# Sequence changes in a nanobody against a DUF1844 domain-containing protein

The target was a DUF1844 domain-containing protein from the PVC group.

Target sequence: MPEASFSFFVTTLAMQATIALGDVPEPQTNKSQENLPQAKFIVDTLGMLQEKTKGNLTQEEAALIEGVLYELRMSYVQKTGGKK

Starting nanobody sequence: QVQLVESGGGLVQTGGSLRLSCAASGRTFLIIGTGWFRQAPGKEREFVSSIDVFDGSTFYANSVKGRFTISRDNAKNTVYLQMNSLKAEDTAVYYCAASYDFSRPLISPSVADYWGQGTQVTVSS

Computed backbone of the complex, before any changes:
Amino acid sequence: MPEASFSFFVTTLAMQATIALGDVPEPQTNKSQENLPQAKFIVDTLGMLQEKTKGNLTQEEAALIEGVLYELRMSYVQKTGGKK
Amino acid sequence: QVQLVESGGGLVQTGGSLRLSCAASGRTFLIIGTGWFRQAPGKEREFVSSIDVFDGSTFYANSVKGRFTISRDNAKNTVYLQMNSLKAEDTAVYYCAASYDFSRPLISPSVADYWGQGTQVTVSS
């Protein structure tokens, strides 16, 4: 069992968003489905966490959430054709 | 999308050592487990070793315990397999694999979600 950490929490949210975007299958069912409202909610939550933690992250933690947000936002934009 | 690139394979004499590297790129936050599998000619791909990203748990096939050591450099998104006391039966193509499944350790090919292209290891007398 890993210890609770910012990196672990962000990774779990990022995974849920990736599944909701339909970018990887759900591990338990092995099925891919898009749930774009759920994906947007999780991406927005990660953005809020980044802002609330600004100035309090290690270099590794900051790089992780920045990279996660970049990838997830790019995927969301592609799935919606650029609409918000 | 995750890309895995192996390096470090080659020809080595029985009793020798090699160090394999697996560099990950792309959406590396999807990598929960990383490990090594191998396939000798005419055989199925078999588990060698794996490591979990968050708790550092390591797993080894019985045939390599005590001879191989897996380690991870989180800063470089790179996993290493130090192979010592190599034997002829270690000759195979070695594949790096990665999994995003939190619920299962990466000890079977069916758990792997991403694969590298493989690197040949040949052990000769």

Residues are numbered sequentially along each chain. Both the structures and the effect of each sequence change were computed with a structure prediction model, not measured in the laboratory.

## CDR1 and CDR2 at the target's helices

Carrying isoleucine 32 to leucine and phenylalanine 54 to tryptophan, the nanobody was predicted to bind far worse than the current lead, here the starting design. In that lead, Phe54 in CDR2 packed against Pro2, Ser7, Phe8 and Thr11 of the target, while Ile32 in CDR1 made only slight contact with Thr11 and Met15. The model found no reliable placement for the variant. Tryptophan is bulkier than phenylalanine and may not have fitted the same pocket, but the two substitutions were not separated. The lead was unchanged.

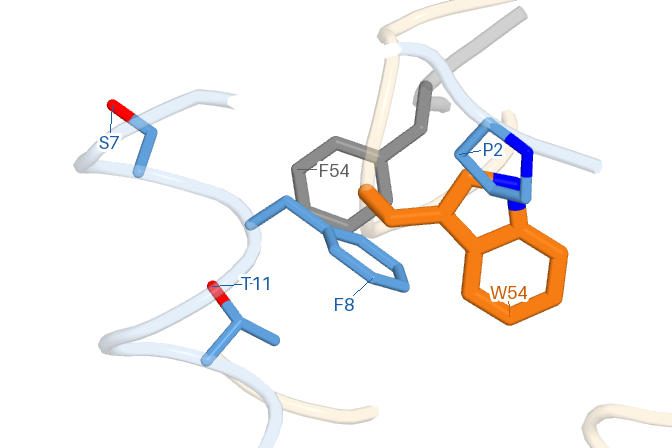
Close-up of phenylalanine 54 to tryptophan, with the old side chain in gray, the new one in orange and target residues Pro2, Ser7, Phe8 and Thr11 in blue. Dashes in these pictures mark polar contacts in a single prediction; the text follows the consensus of the predictions, so the two can differ.

All told, the variant with arginine 27 to asparagine, phenylalanine 29 to isoleucine and phenylalanine 54 to glutamine was predicted to bind the target far more weakly. Before the change, Arg27 in CDR1 formed salt bridges with the target's Asp23 and Glu71, Phe29 packed on Ala14, Val68 and Glu71, and Phe54 covered the Pro2 to Thr11 patch. None of these contacts could be placed with confidence afterwards. The set removed a positive charge and two aromatic rings, a plausible combined cause, though no single substitution can be blamed. The starting design remained the lead.

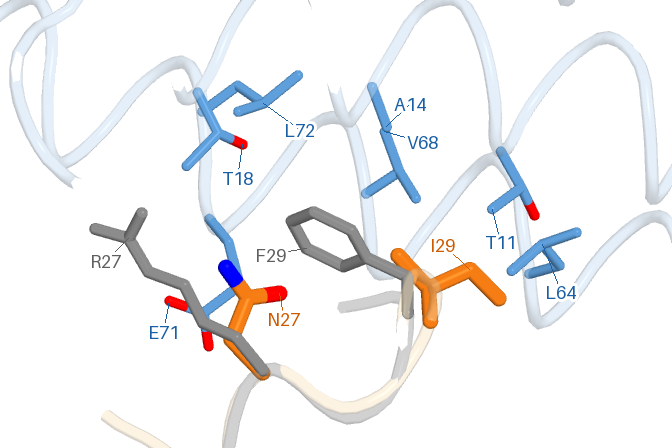
Close-up of arginine 27 to asparagine and phenylalanine 29 to isoleucine, laid onto the earlier pose, with target residues including Ala14, Val68 and Glu71.

## CDR3 beside Val24

Computationally, the nanobody carrying tyrosine 100 to arginine, serine 103 to threonine and arginine 104 to glutamine bound favorably compared with the current lead. All three positions lie in CDR3. Tyr100 had packed on the target's Met15, Val24 and Pro27 and hydrogen-bonded to the backbone of Pro25; Arg100 kept only the packing on Met15 and Val24. Positions 103 and 104 had no steady target contact before or after. The contacts therefore do not explain the predicted gain, and the credit stays with the group. This variant became the current lead.

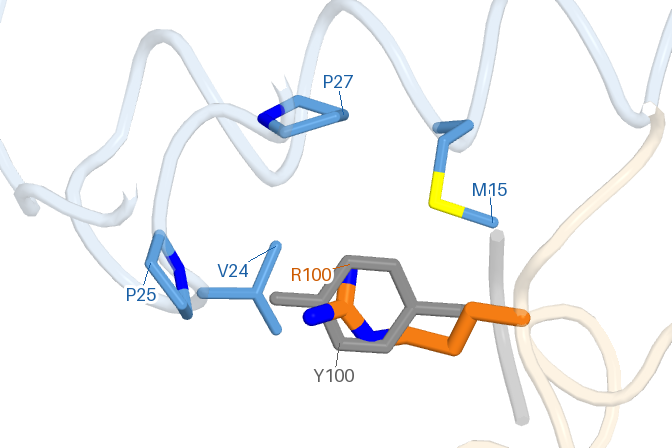
Close-up of tyrosine 100 to arginine, with target residues Met15, Val24, Pro25 and Pro27.

## Aromatic positions in CDR1 and CDR2

For phenylalanine 29 to leucine, the predicted binding outlook was strongly negative, far below the current lead. This was a lone substitution, so the effect belongs to position 29. Phe29 had packed on Ala14, Val68 and Glu71 of the target, and with leucine the model no longer settled on a dependable pose. Leucine is also nonpolar but lacks the flat aromatic ring, which suggests that greasiness alone was not enough here. Phe29 was retained.

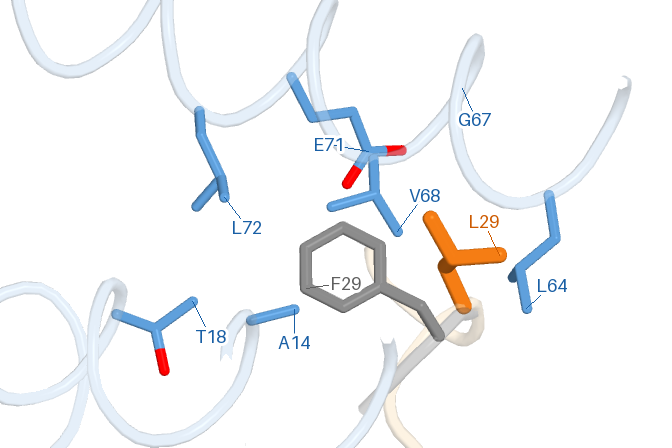
Close-up of phenylalanine 29 to leucine, with target residues including Ala14, Val68 and Glu71.

Carrying isoleucine 32 to tyrosine, phenylalanine 54 to leucine and tyrosine 114 to valine, the nanobody was predicted to bind far worse than the current lead. Phe54 had been the main contributor of the three, packing on Pro2, Ser7, Phe8 and Thr11. Ile32 only grazed Thr11, and Tyr114, late in CDR3, only grazed Val24. The variant's interface could not be modelled reliably. Loss of the ring at position 54 may have contributed, but the other two changes could have too. The lead stood.

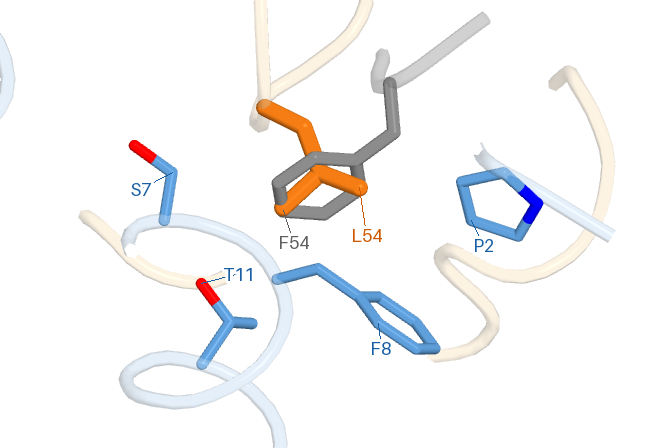
Close-up of phenylalanine 54 to leucine, with target residues Pro2, Ser7, Phe8 and Thr11.

## CDR3 at Phe8, with CDR1 alongside

All told, the variant with glycine 33 to serine and phenylalanine 102 to leucine was predicted to bind the target more strongly. Phe102 in CDR3 had packed on Phe8, Thr11, Thr12 and Met15; the smaller Leu102 packed on Phe8 alone. Residue 33, in CDR1, had no steady target contact in either form. Fewer contacts accompanied a better prediction, so the contact pattern offers no explanation, and the two substitutions share the credit. Both were carried forward in the new lead.

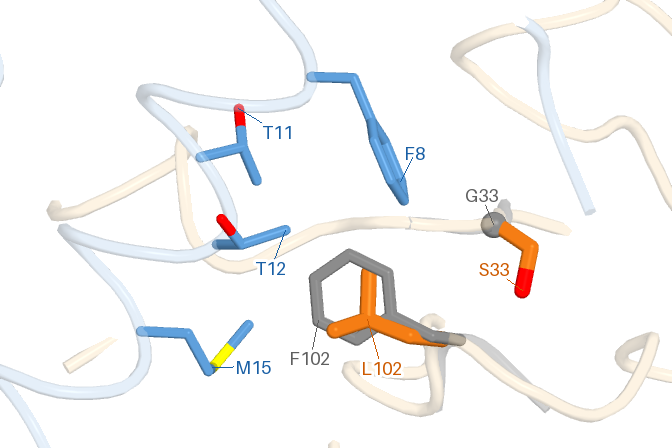
Close-up of glycine 33 to serine and phenylalanine 102 to leucine, with target residues Phe8, Thr11, Thr12 and Met15.

Computationally, the nanobody carrying phenylalanine 29 to arginine, isoleucine 32 to phenylalanine and leucine 102 to valine bound very unfavorably compared with the current lead. In the lead, Phe29 packed on Ala14, Val68 and Glu71, Ile32 on Met15, and Leu102 on Phe8. The model gave no trustworthy arrangement for the replacements. Arginine put a charge where an aromatic ring had packed partly against nonpolar residues, a likely burden, although the individual effects remain unknown. None of the three was kept.

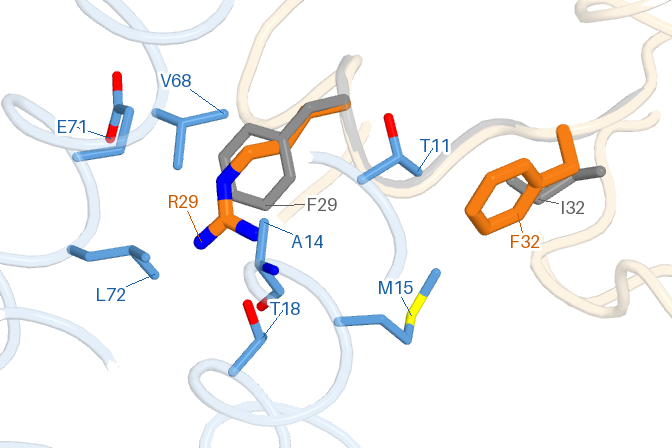
Close-up of phenylalanine 29 to arginine and isoleucine 32 to phenylalanine, laid onto the earlier pose, with target residues including Ala14, Met15, Val68 and Glu71.

## CDR1 and the end of CDR3

For arginine 27 to glutamine with leucine 30 to phenylalanine, the predicted binding outlook was strongly negative. Arg27 had packed on the target's Asp23 and Glu71 and formed a salt bridge with Asp23, while Leu30 packed on Met15 and Thr18. Neither new side chain had a dependable position in the model. Glutamine is uncharged and cannot replace the salt bridge, which may be part of the reason; the larger ring at position 30 was not tested separately. The current lead kept Arg27 and Leu30.

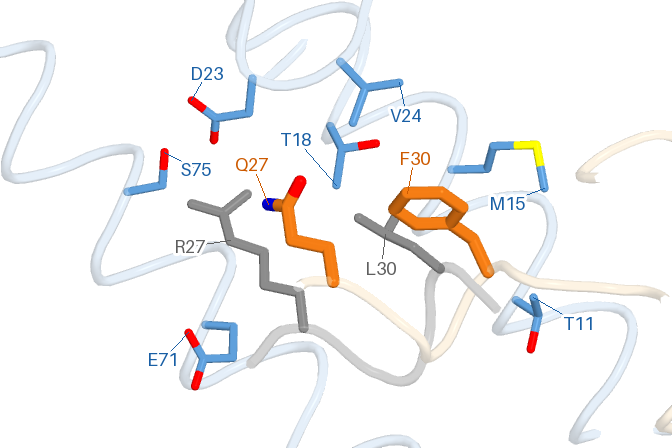
Close-up of arginine 27 to glutamine and leucine 30 to phenylalanine, with target residues including Met15, Thr18, Asp23 and Glu71.

Carrying tyrosine 114 to tryptophan, the nanobody was predicted to bind about as well as the current lead. Tyr114 had made only marginal contact with the target's Val24, and Trp114 made no steady contact. Elsewhere, Arg100 gained a hydrogen bond to the backbone of Pro25. With so little contact at position 114 to begin with, a near-neutral result was unsurprising. The lead retained Tyr114.

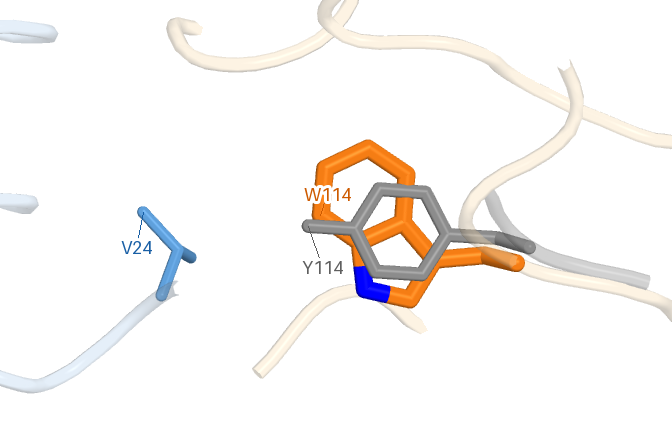
Close-up of tyrosine 114 to tryptophan, with target residue Val24.

## CDR1 with its neighbours

All told, the variant with phenylalanine 29 to methionine, leucine 30 to tyrosine and isoleucine 32 to valine was predicted to bind the target far more weakly. These CDR1 residues had packed on Ala14, Val68 and Glu71 (Phe29), Met15 and Thr18 (Leu30), and Met15 (Ile32). After the changes, no convincing interface emerged. Methionine is nonpolar but not aromatic, so losing the ring at position 29 may again have mattered, within a group whose effects cannot be divided. The lead was unaltered.

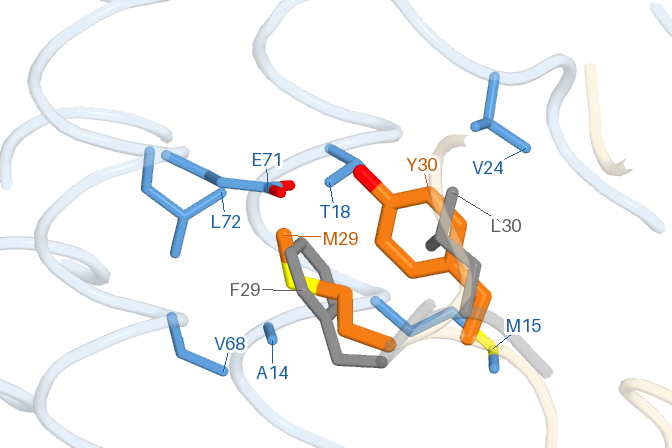
Close-up of phenylalanine 29 to methionine and leucine 30 to tyrosine, with target residues including Ala14, Met15, Thr18, Val68 and Glu71.

Computationally, the nanobody carrying isoleucine 32 to lysine, phenylalanine 54 to histidine and arginine 100 to histidine bound very unfavorably compared with the current lead. Ile32 had packed on Met15, Phe54 on Pro2, Ser7, Phe8 and Thr11, and Arg100 on Met15 and Val24. The altered loops could not be placed with any certainty. Lysine and histidine are more polar than the isoleucine and phenylalanine they replaced, a probable mismatch with the nonpolar target residues. Which change did most harm is unresolved, and all three were dropped.

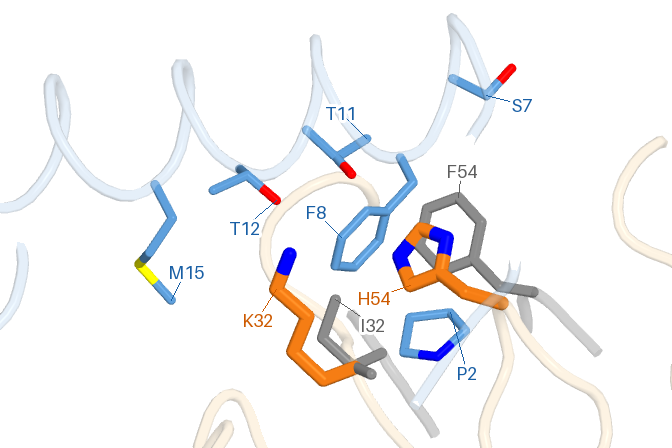
Close-up of isoleucine 32 to lysine and phenylalanine 54 to histidine, with target residues including Pro2, Ser7, Phe8, Thr11 and Met15.

For arginine 27 to glutamate, phenylalanine 29 to tyrosine and phenylalanine 54 to proline, the predicted binding outlook was strongly negative. Arg27 had faced the acidic Asp23 and Glu71, and the two phenylalanines had packed on the target's helices and on Pro2. The model offered no credible pose for the variant. Glutamate would set negative charge against negative charge, a likely source of repulsion, but the other substitutions may also have contributed. The current lead was not replaced.

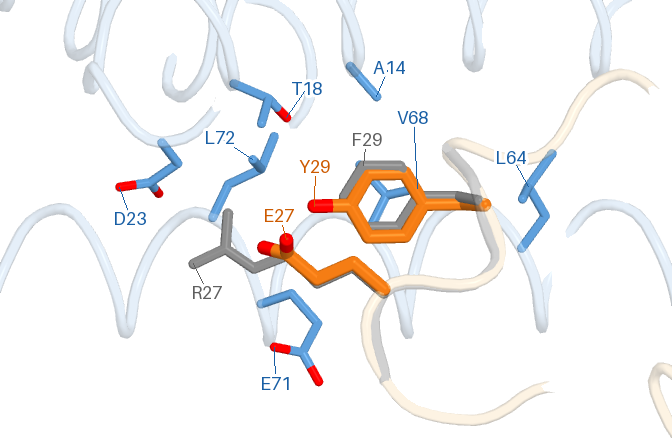
Close-up of arginine 27 to glutamate and phenylalanine 29 to tyrosine, laid onto the earlier pose, with target residues including Ala14, Asp23, Val68 and Glu71.

Carrying phenylalanine 29 to isoleucine, phenylalanine 54 to tyrosine and leucine 102 to isoleucine, the nanobody was predicted to bind far worse than the current lead. The lead's Phe29 packed on Ala14, Val68 and Glu71, its Phe54 on Pro2, Ser7, Phe8 and Thr11, and its Leu102 on Phe8. These contacts were not recovered in a reliable model. Isoleucine 29 lacked the aromatic ring, a possible factor, but tyrosine 54 kept one, and the group gives no way to rank the causes. The original three residues stayed.

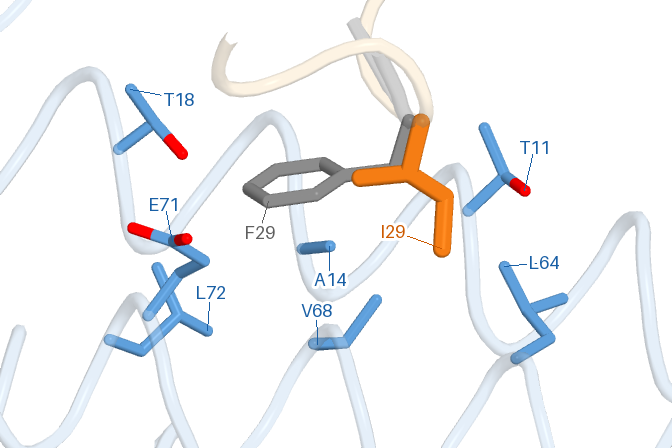
Close-up of phenylalanine 29 to isoleucine, laid onto the earlier pose, with target residues including Ala14, Val68 and Glu71.

All told, the leucine 30 to histidine variant was predicted to bind the target more weakly. Leu30 had packed on Met15 and Thr18; His30 instead hydrogen-bonded to Thr18 and packed on Leu72, and the whole pose shifted. Ile31 gained packing on Ala14 and Met15, and Arg27 on Ser75, but Arg27 lost its salt bridge with Asp23 and its packing on Glu71, and Phe29 lost Ala14. The new contacts apparently did not repay those losses. Leu30 remained in the lead.

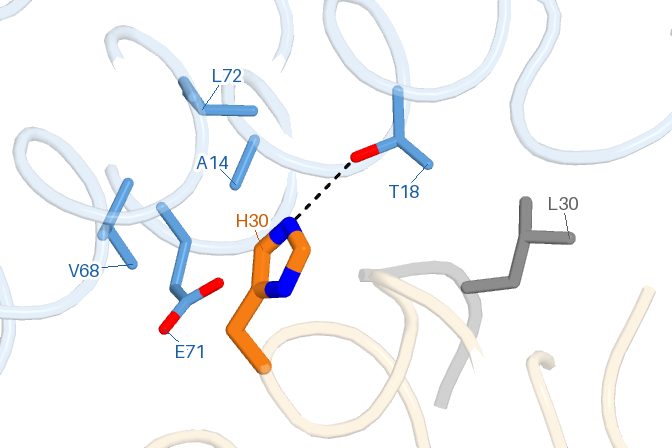
Close-up of leucine 30 to histidine, with the old nanobody laid onto the new pose and target residues including Thr18 and Leu72.

Computationally, the nanobody carrying arginine 27 to asparagine, phenylalanine 29 to glutamine and arginine 100 to aspartate bound very unfavorably compared with the current lead. Arg27 had paired with Asp23, Phe29 had packed on Ala14, Val68 and Glu71, and Arg100 on Met15 and Val24. No firm interface was predicted afterwards. Two positive charges and a ring were lost together, which may explain the drop without assigning it to one position. The lead was kept as it was.

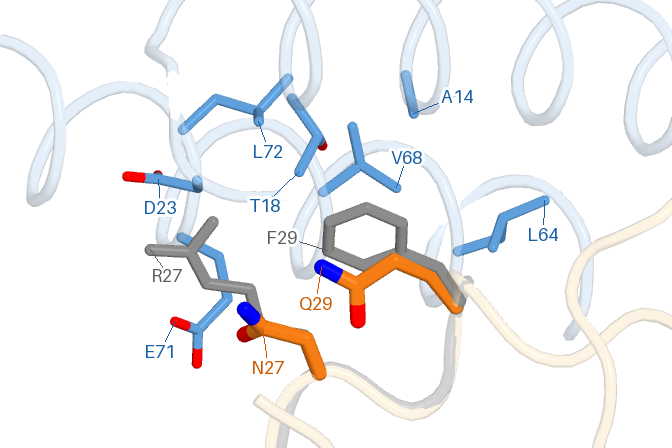
Close-up of arginine 27 to asparagine and phenylalanine 29 to glutamine, laid onto the earlier pose, with target residues including Ala14, Asp23, Val68 and Glu71.

## The end of CDR3, then all three loops

For aspartate 113 to asparagine, the predicted binding outlook was positive, better than the current lead. Residue 113, near the end of CDR3, had no steady contact with the target before or after. The substitution removed a negative charge, but the contacts do not show how that helped. As the only change, it earned the predicted gain itself, and Asn113 entered the new lead.

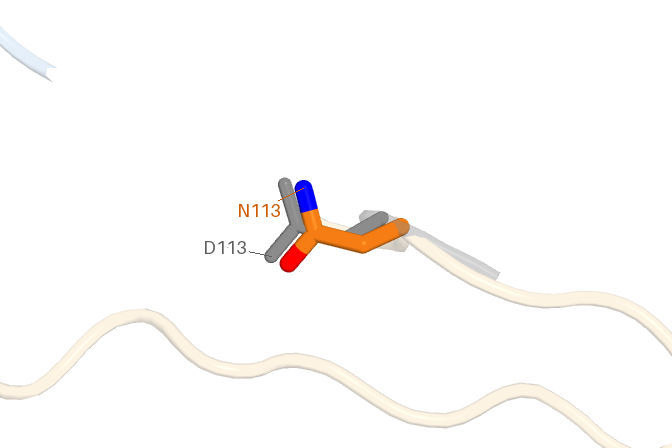
Close-up of aspartate 113 to asparagine, with no target residue close enough to be drawn.

Carrying serine 57 to lysine, arginine 100 to tyrosine and leucine 102 to phenylalanine, the nanobody was predicted to bind worse than the current lead. Tyr100 regained packing on Pro27 and the hydrogen bond to the backbone of Pro25, and Phe102 again reached Thr11, Thr12 and Met15 as well as Phe8. Asp101 and Thr103 also gained contacts, with Pro27 and Gln28, while Arg27 lost its packing on Asp23. Lys57, in CDR2, touched nothing steadily. The larger contact set does not account for the weaker prediction, and Arg100 and Leu102 were retained.

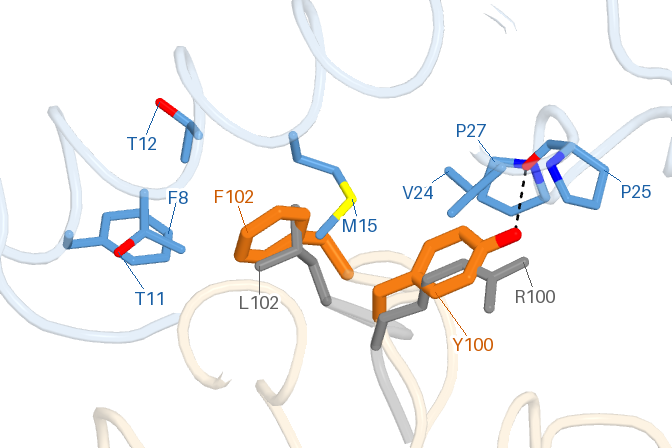
Close-up of arginine 100 to tyrosine and leucine 102 to phenylalanine, with target residues including Phe8, Met15, Val24, Pro25 and Pro27.

All told, the phenylalanine 54 to methionine variant was predicted to bind the target more weakly. Phe54 had packed on Pro2, Ser7, Phe8 and Thr11, whereas Met54 held only Phe8. Leu102 also lost its packing on Phe8, though Phe29 gained Leu72. Methionine is nonpolar but has no ring, and it probably covered this patch less well. Phe54 was kept.

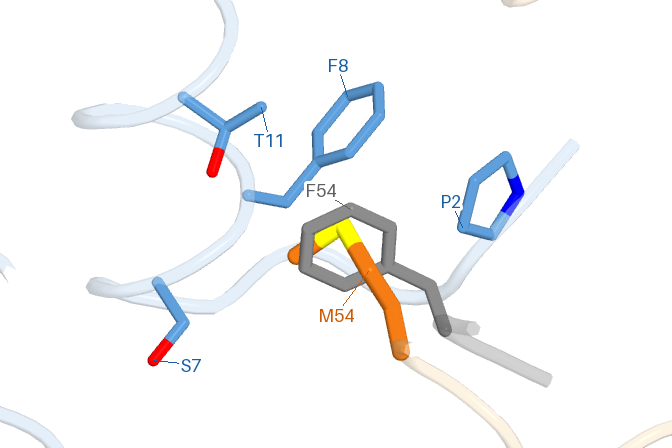
Close-up of phenylalanine 54 to methionine, with target residues Pro2, Ser7, Phe8 and Thr11.

## The final lead

The best design overall was the lead established by aspartate 113 to asparagine. It combined Ser33, Arg100, Leu102, Thr103, Gln104 and Asn113, and was predicted to bind far better than the starting nanobody, through an interface modelled with moderate confidence.

Final nanobody sequence: QVQLVESGGGLVQTGGSLRLSCAASGRTFLIISTGWFRQAPGKEREFVSSIDVFDGSTFYANSVKGRFTISRDNAKNTVYLQMNSLKAEDTAVYYCAASRDLTQPLISPSVANYWGQGTQVTVSS

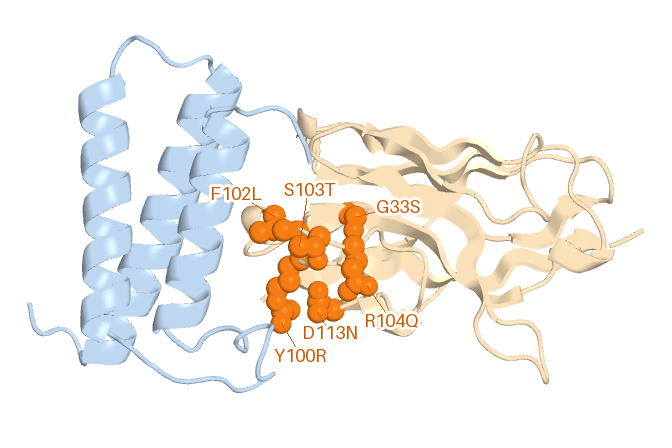
The whole final complex, with the target in pale blue, the nanobody in pale orange and the side chains that differ from the start as orange spheres.

## What this target favors in a binder

The predictions favor a phenylalanine at position 29, packed on Ala14, Val68 and Glu71, and another at position 54, covering Pro2, Ser7, Phe8 and Thr11. Leucine at 29 and methionine at 54 each did worse alone, so a merely nonpolar side chain is a poor substitute at either site. Other replacements there, including tyrosine, failed only in groups and are less firmly judged.

Position 30 favors leucine over histidine against Met15 and Thr18. At position 27, a positive charge suits the acidic Asp23 and Glu71; neutral and negative replacements are best avoided, though they were always tested with other changes. Ile32 is a sensible default beside Met15, with the same reservation.

In CDR3, the predictions favor Arg100 near Met15 and Val24 and Leu102 against Phe8, but both arrived with companions. Asn113 is better supported, having been tested alone, while position 114 appears tolerant of tryptophan. More contacts did not reliably mean stronger predicted binding: enlarging the CDR3 contacts is less promising than preserving Arg27, Phe29, Leu30 and Phe54.